# Editing a nanobody against a bacterial aspartyl protease

The starting design was a 118-residue nanobody modelled against a bacterial aspartyl protease. All structures and outcomes here were computed, and none was measured experimentally.

Target sequence: MGMTYIQLKVANPKLARKSVSQRFLVDSGAIYTVAPNSILKRLGIKPHSKRVFTLANGETAERQVGDALFAYRGQMAASPVVFGEKNDSNLLGTVTLESMGFILDPLQRELKTLPMNLVAFR

Starting nanobody: ELQLVESGGGLVQAGGSLTVSCAASGRLSMYYALGWSRQAPGKERELVAVINFNGKTQYADTVKGRFTISRDNAKNTLYLQMNSLKPEDTAMYYCAAYDVDDDIKIYWGQGTQVTVSG

A model of the two together, with the target as the first chain:
Amino acid sequence: MGMTYIQLKVANPKLARKSVSQRFLVDSGAIYTVAPNSILKRLGIKPHSKRVFTLANGETAERQVGDALFAYRGQMAASPVVFGEKNDSNLLGTVTLESMGFILDPLQRELKTLPMNLVAFR
Amino acid sequence: ELQLVESGGGLVQAGGSLTVSCAASGRLSMYYALGWSRQAPGKERELVAVINFNGKTQYADTVKGRFTISRDNAKNTLYLQMNSLKPEDTAMYYCAAYDVDDDIKIYWGQGTQVTVSG
């Protein structure tokens, strides 16, 4: 199984604190990024809502949700982040990927940049 | 250095609408994300809305459905349209631009006061 792990910087969009580097499994089947509760608390990120998720076994679970900045290879975005509980995987979801302008190349299992509009280009 | 200046704050009655604006000394389209945060007296700063460079938006649950973030690249201005205002929306509203260099950087404006009387 070709698993893709990448290291992202995570930061609080409200506070000028140093980012934390966190390893994530890139998961094209996940909508939302899941990060360890401990790093989110360390960054001062507070939950603003709760959401219900369907687990792999078909059962549902409630998790807290907040906002974070994510950066990788000179790209960044703000996106929602799920506060991960002890047994959760650290997942990089499609909302975060697309907000940063990346897609997972299914053939090479690599992140590629999406074409960007001129108004968003650097 | 990027400088951000908010305007458009003021006193408004509950149920009313107000638009705040953020002008920039540099091109806002060069930044990966732009946002609005607010801080009420005695409370921590709260992220209100974000627009990413690809146009995707996010809102705090407390304002979702009532507030709209937008940008006008031709005017180089970021906006927050606030509808159905409540006394709880009373706060200093700050514009932010988000970038990455060696690390993540946040540029803040000085804020514009919004006061909602009920």
């Amino acid at each position: 199984m070709g698993m893709t792990y990448i290291q992202l910087k995570v930061a609080n969009p409200k506070l000028a604190r140093k980012s934390v580097s966190q390893r994530f499994l890139v998961d094209s089947g996940a909508i939302y990024t899941v990060a360890p509760n401990s790093i989110l608390k360390r960054l001062g990120i507070k939950p603003h809502s709760k959401r219900v998720f369907t687990l792999a076994n078909g059962e549902t679970a409630e998790r807290q949700v907040g906002d974070a900045l994510f950066a990788y290879r000179g790209q960044m975005a703000a996106s929602p982040v799920v506060f991960g509980e002890k047994n959760d995987s650290n997942l990089l979801g499609t909302v975060t990927l697309e907000s940063m302008g990346f897609i997972l190349d299914p053939l090479q299992r690599e992140l590629k940049t999406l074409p960007m509009n001129l108004v968003a280009f650097r | 250095e990027l400088q951000l200046v908010e305007s458009g704050g003021g006193l408004v009655q509950a149920g009313g609408s107000l638009t705040v604006s953020c002008a920039a000394s540099g091109r806002l389209s060069m930044y990966y994300a732009l946002g609005w945060s607010r801080q009420a007296p005695g409370k921590e700063r709260e992220l209100v809305a974000v627009i990413n460079f690809n146009g995707k938006t996010q809102y705090a649950d407390t304002v979702k459905g009532r507030f709209t973030i937008s940008r006008d690249n031709a005017k180089n201005t970021l906006y927050l349209q606030m509808n159905s205002l409540k006394p709880e929306d009373t706060a200093m509203y700050y514009c932010a631009a988000y970038d990455v260099d060696d690390d993540i950087k946040i540029y803040w404006g000085q804020g514009t006061q919004v006061t909602v009387s009920g």

Residues are numbered sequentially along each chain, without an antibody numbering scheme.

The nanobody sat across the target's strands and adjoining loops. Its CDR3 residues Tyr98, Val100 and Ile104 covered a largely nonpolar patch that included target Pro13, Leu69 and Met76. CDR2 lay along target Ala77 to Ser79 and reached the helix around Ser99, while CDR1 met Gln75 and Met76. The framework also took part, touching target Lys14 and Lys46. Each design was built on the best so far, the incumbent, and compared with it.

## 1. Q58W and D103N

With Q58W and D103N, the design ranked lower. Binder Gln58 had hydrogen-bonded to the backbone of target Ser79; tryptophan lost that bond and lay against Asp67 and Ala78. Binder Asn103 lacked the aspartate's hydrogen bond to target Ser19. Either loss could have mattered.

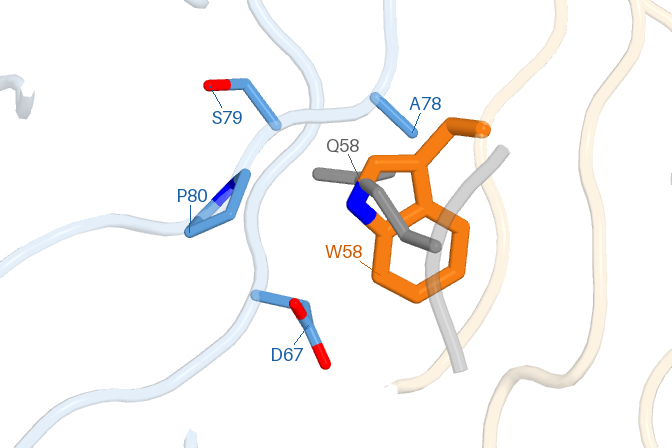
Q58W beside target Asp67 and Ala78 to Pro80, with the old side chain gray, the new one orange and the target blue. Throughout, dashed lines are the polar contacts of just the one model drawn; only those that persist from model to model count as bonds in the text.

## 2. N52F and Q58T

N52F with Q58T was predicted to impair binding severely. The binder's original amides had hydrogen-bonded to the target backbone at Ala78 and Ser79. The variant could not be placed reliably, perhaps because phenylalanine offers no equivalent bond and threonine has less reach.

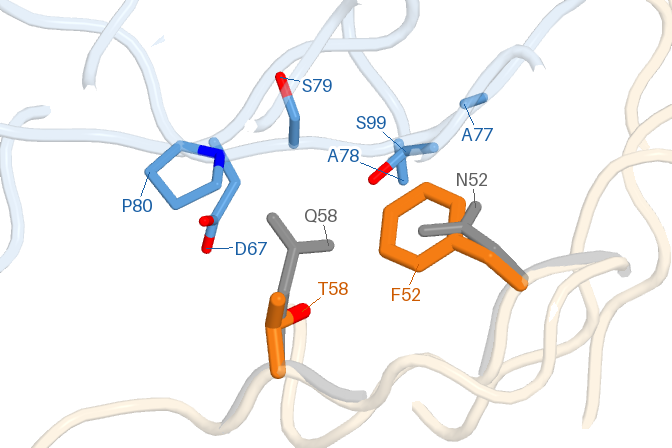
N52F and Q58T laid onto the earlier pose, near target Ala77 to Pro80.

## 3. D102Q and D103N

After D102Q and D103N, predicted binding was weaker. Binder Asp102 had bonded through its backbone to target Lys9, and Asp103 through its side chain to target Ser19. Removing two negative charges near a lysine may have hurt, but the new pose was too uncertain to tell.

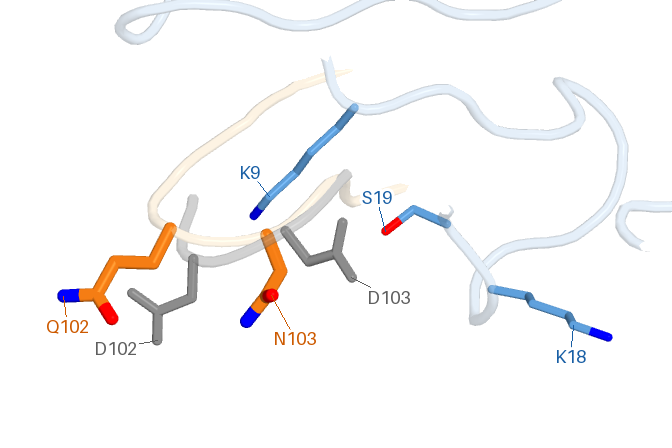
D102Q and D103N near target Lys9, Lys18 and Ser19.

## 4. Y32Q and V100F

Combining Y32Q and V100F was expected to hurt. Binder Phe100 reached further than valine, adding target Lys9 and Ala71, but Gln32 lost tyrosine's contacts with target Gln75. The binder's hydrogen bond to target Ser79 and salt bridge to Arg122 also disappeared, possibly outweighing the extra packing.

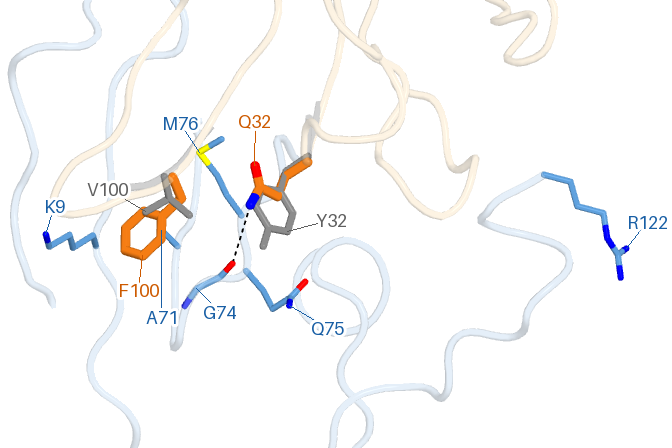
Y32Q and V100F with target Lys9, Ala71, Gln75 and Met76.

## 5. Q58F and D99E

The design carrying Q58F and D99E ranked far higher and became the incumbent. Binder Phe58 exchanged glutamine's hydrogen bond for packing across target Asp67, Ala78, Ser79 and Pro80. Binder Glu99 lost the salt bridge to target Arg122, while binder Asn52 gained a bond to the backbone of target Ser99. A flat ring covering alanine and proline plausibly explained the gain, although neither edit was tested alone.

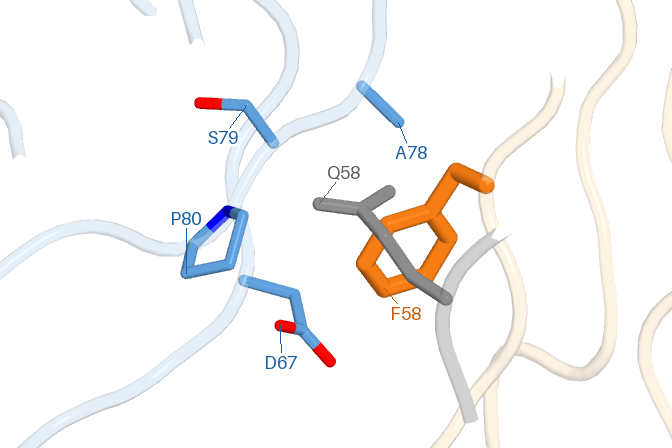
Q58F with target Asp67, Ala78, Ser79 and Pro80.

## 6. N52R and Y98F

N52R and Y98F made predicted binding far weaker. In the incumbent, Asn52 bonded to the target backbone at Met76 and Ser99, and Tyr98 to that at Pro13. No dependable pose emerged. Arginine may have been too long for the site, and phenylalanine lacked tyrosine's bonding hydroxyl.

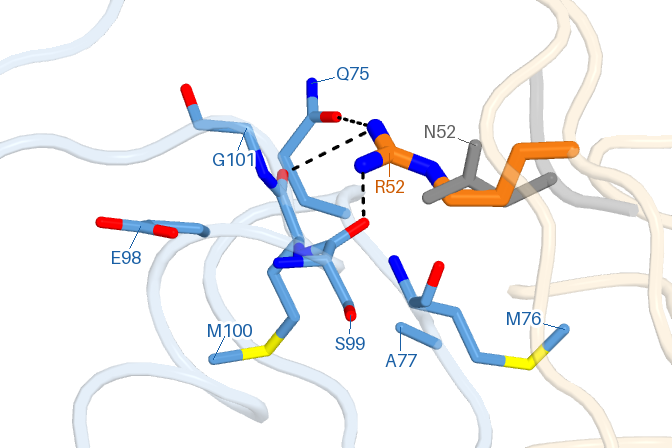
N52R among target Met76, Ala77, Ser99 and Met100.

## 7. N52I and Y98W

Pairing N52I with Y98W ranked far lower, and the binder's placement was uncertain. Isoleucine could not supply asparagine's side-chain hydrogen bonds, and bulky tryptophan may have fitted poorly among target Pro13, Leu69 and Met76.

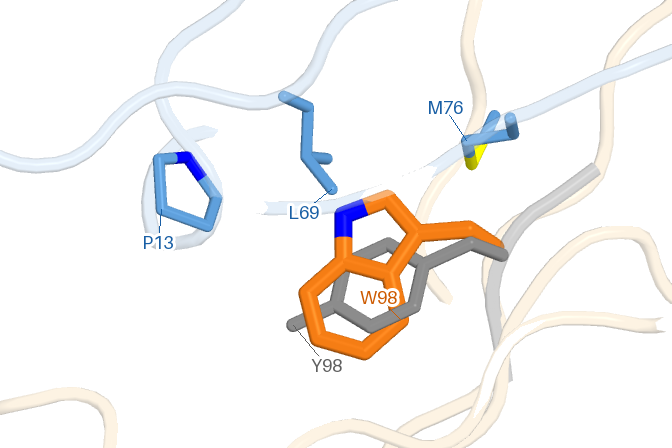
Y98W laid onto the earlier pose, with target Pro13, Leu69 and Met76.

## 8. Y32D, F53S, K56S and F58K

Together, Y32D, F53S, K56S and F58K were expected to hurt greatly. Of the surface covered by binder Phe58, lysine retained only target Pro80. The shorter side chains at binder positions 32, 53 and 56 lost packing against target Gly74, Gln75 and Ser99, respectively. The interface probably suffered from losing so much cover at once.

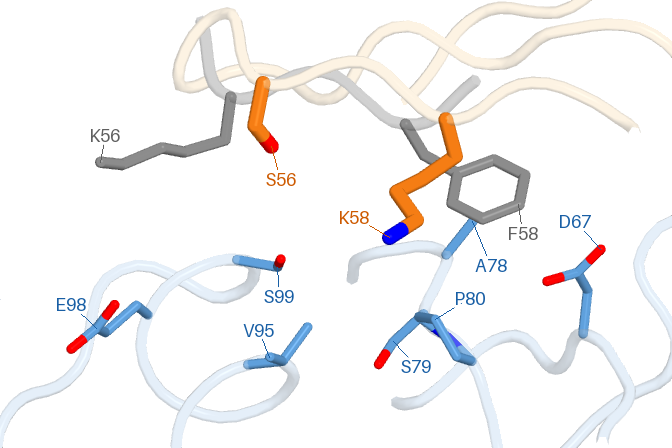
F58K and K56S near target Asp67, Ala78, Pro80 and Ser99.

## 9. L34M, F53S, N54D and F58K

With L34M, F53S, N54D and F58K, predicted binding was much weaker. Binder Leu34 had made no consistent target contact, whereas Phe53 had touched target Gln75 and Asn54 the backbone of target Met100. Losing the binder's Phe58 ring was again a plausible cause, though no reliable pose was available to check.

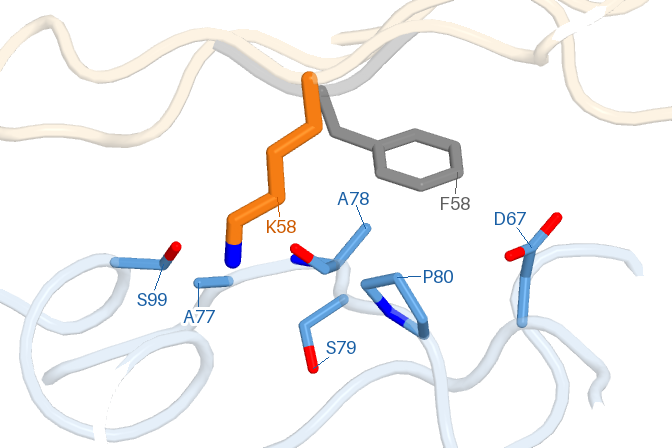
F58K laid onto the earlier pose, beside target Asp67 and Ala77 to Pro80.

## 10. E99T and V100Y

E99T and V100Y were predicted to improve binding, and both were carried forward. Binder Thr99, like glutamate, only grazed target Met76. Binder Val100 had rested on Met76, whereas tyrosine reached target Lys9 and Gly74. That reach may have helped, but packing also shifted elsewhere, with binder Ile106 meeting target Pro13.

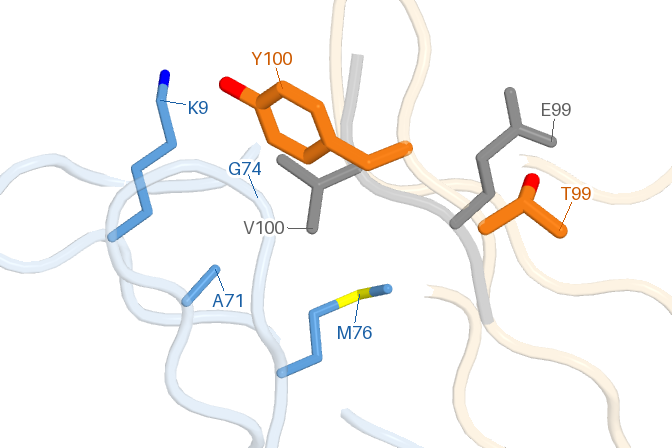
E99T and V100Y with target Lys9, Ala71, Gly74 and Met76.

## 11. N54S, F58V, D103L and I104Q

The combination of N54S, F58V, D103L and I104Q ranked far lower and gave no trustworthy pose. It replaced the binder's hydrogen-bond partners for target Gln75 and Ser19, removed the ring over Pro80, and put a polar amide where isoleucine had met Leu69, Ala71 and Met76. Any of these could have contributed.

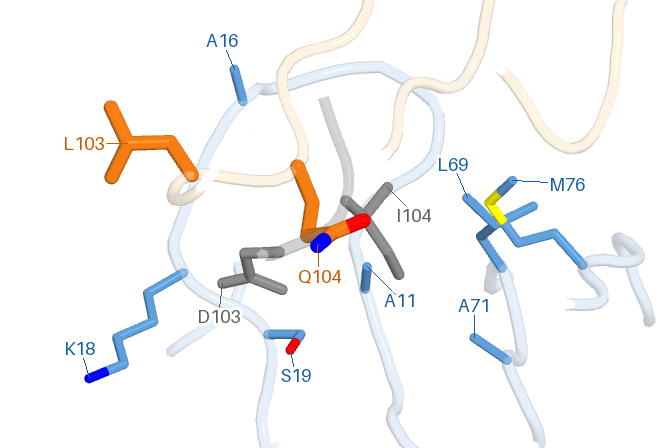
D103L and I104Q laid onto the earlier pose, near target Ser19, Leu69, Ala71 and Met76.

## 12. Y100W and I104E

Y100W with I104E was predicted to impair binding greatly. The pose shifted, with binder Trp100 settling on target Ala71 and Met76, which Ile104 had covered. Binder Glu104 made no lasting contact, and Tyr98 lost its packing against target Met76. This was consistent with the cost of bringing a charge to a nonpolar patch, though tryptophan may have shared the blame.

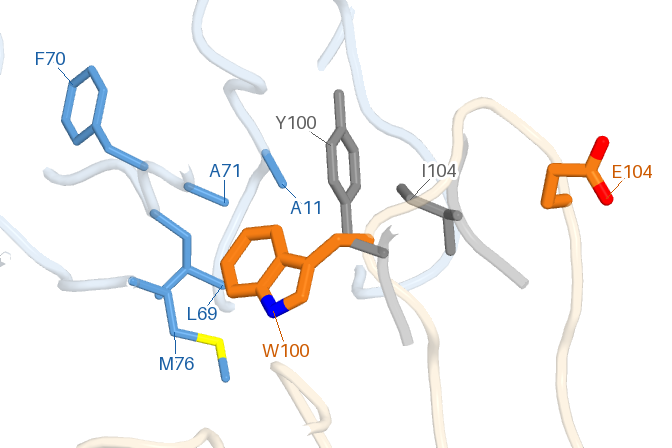
Y100W and I104E near target Leu69, Ala71 and Met76, with the old binder laid onto the new pose.

## 13. F53S, N54L, K56N and Y100V

After F53S, N54L, K56N and Y100V, predicted binding was stronger, and this design became the incumbent. Binder Leu54 packed against target Gln75 in place of a hydrogen bond, while Asn56 added a bond to the backbone of target Ser99. Binder Phe53 had no stable contact by this stage, so serine probably cost little. The restored Val100 only brushed the target, but binder Tyr32 and Ala33 gained packing on target Met76. A better CDR2 fit was one possible explanation.

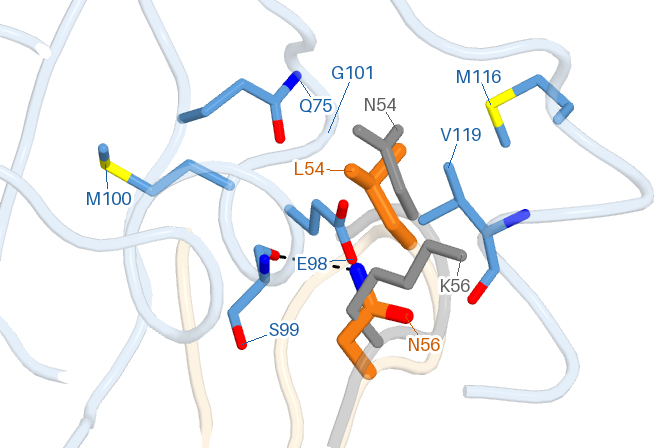
N54L and K56N near target Gln75 and Glu98 to Gly101.

## 14. N52L and Y98F

N52L and Y98F were expected to hurt severely, and the model settled on no clear pose. Leucine is close to asparagine in size, as phenylalanine is to tyrosine. This suggested that hydrogen bonding to the target backbone mattered beyond simply filling space.

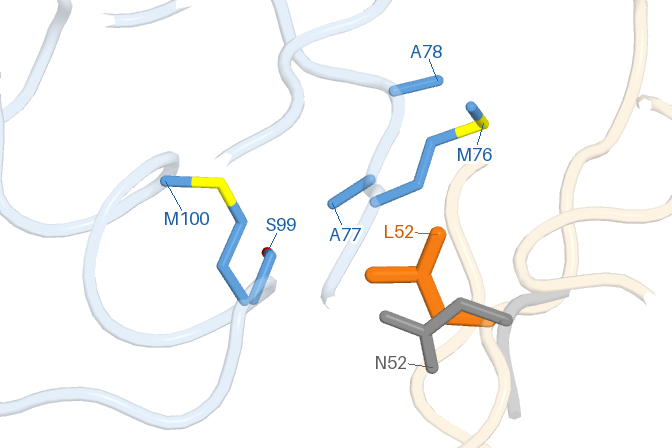
N52L laid onto the earlier pose, with target Met76 to Ala78 and Ser99.

## 15. N52V and Y98L

The design with N52V and Y98L ranked far lower. Its placement was unresolved, but neither new side chain could reproduce the bonds to target Met76, Ser99 or Pro13. Leucine also gave up the binder's aromatic ring over the nonpolar patch.

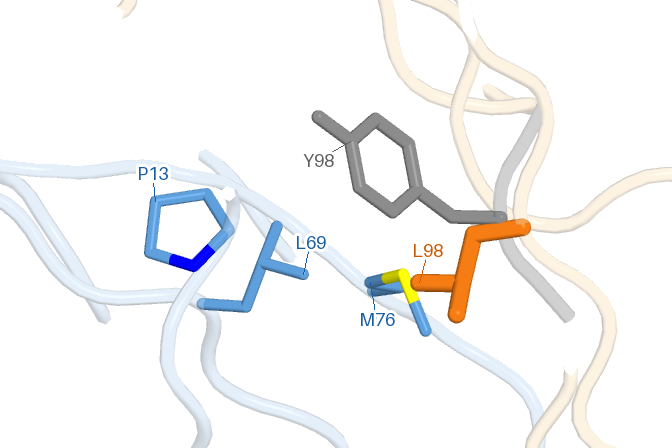
Y98L laid onto the earlier pose, beside target Pro13, Leu69 and Met76.

## 16. Y98F and I104L

Y98F and I104L weakened predicted binding. Binder Phe98 kept tyrosine's packing but lost the bond to target Pro13. Binder Leu104 exchanged target Met76 for Leu69, and binder Asp103 lost its bonds to target Ser19. The penalty was smaller than when Y98F accompanied an Asn52 edit, suggesting that the asparagine mattered in its own right.

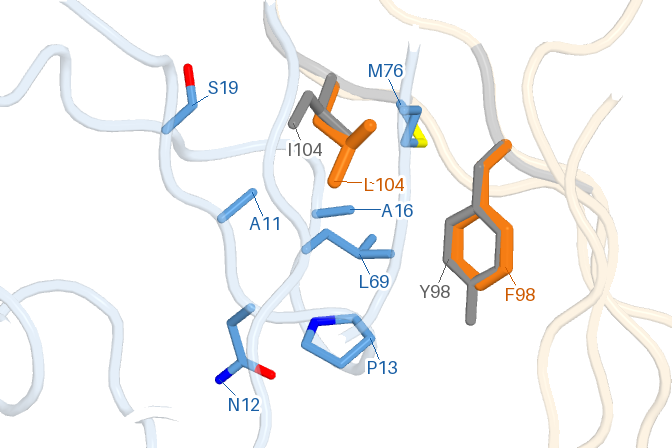
Y98F and I104L with target Ala11, Pro13, Leu69 and Met76.

## 17. L54H and I106V

L54H with I106V was predicted to impair binding. Binder His54 kept the packing on target Gln75 and added a hydrogen bond. Binder Val106, however, touched target Ala16 instead of Lys14 and Leu15. The shorter side chain may have cost more than the new bond supplied.

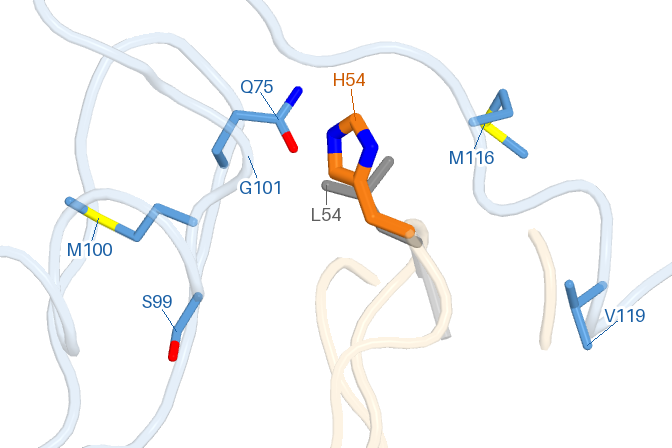
L54H near target Gln75, Ser99 and Met100.

## What the predictions favor

Design 13 was the best overall and ranked far higher than the start, from which it differed by F53S, N54L, K56N, Q58F and D99T.

Final nanobody: ELQLVESGGGLVQAGGSLTVSCAASGRLSMYYALGWSRQAPGKERELVAVINSLGNTFYADTVKGRFTISRDNAKNTLYLQMNSLKPEDTAMYYCAAYTVDDDIKIYWGQGTQVTVSG

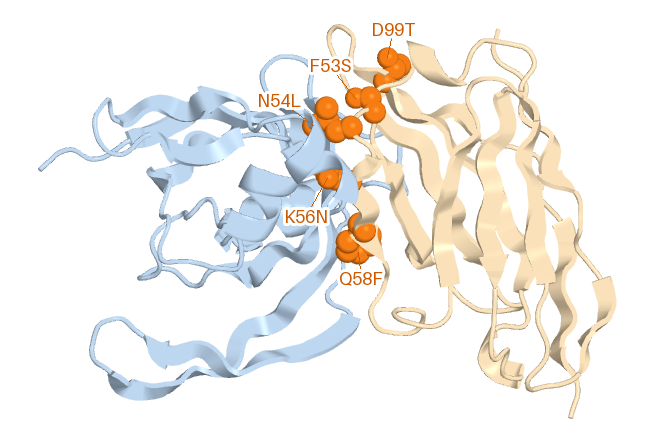
The final complex, with the target pale blue, the binder pale orange and side chains that differ from the start as orange spheres.

Because edits always came in groups, preferences at single positions remain inferences. The predictions favor a binder that combines nonpolar packing with hydrogen bonds to the target backbone. In CDR2, that means Phe58 over target Ala78 to Pro80, and the small amide of Asn52 bridging target Met76 and Ser99, supported by binder Leu54 and Asn56. In CDR3, it means Tyr98 with both ring and hydroxyl at target Pro13, Asp103 beside target Ser19, and isoleucines at 104 and 106 for packing.

Binder positions 53, 99 and 100 appeared more tolerant. The predictions disfavor replacing Asn52 and Tyr98 together, placing polar or charged side chains at 104, and using lysine, threonine, valine or tryptophan at 58.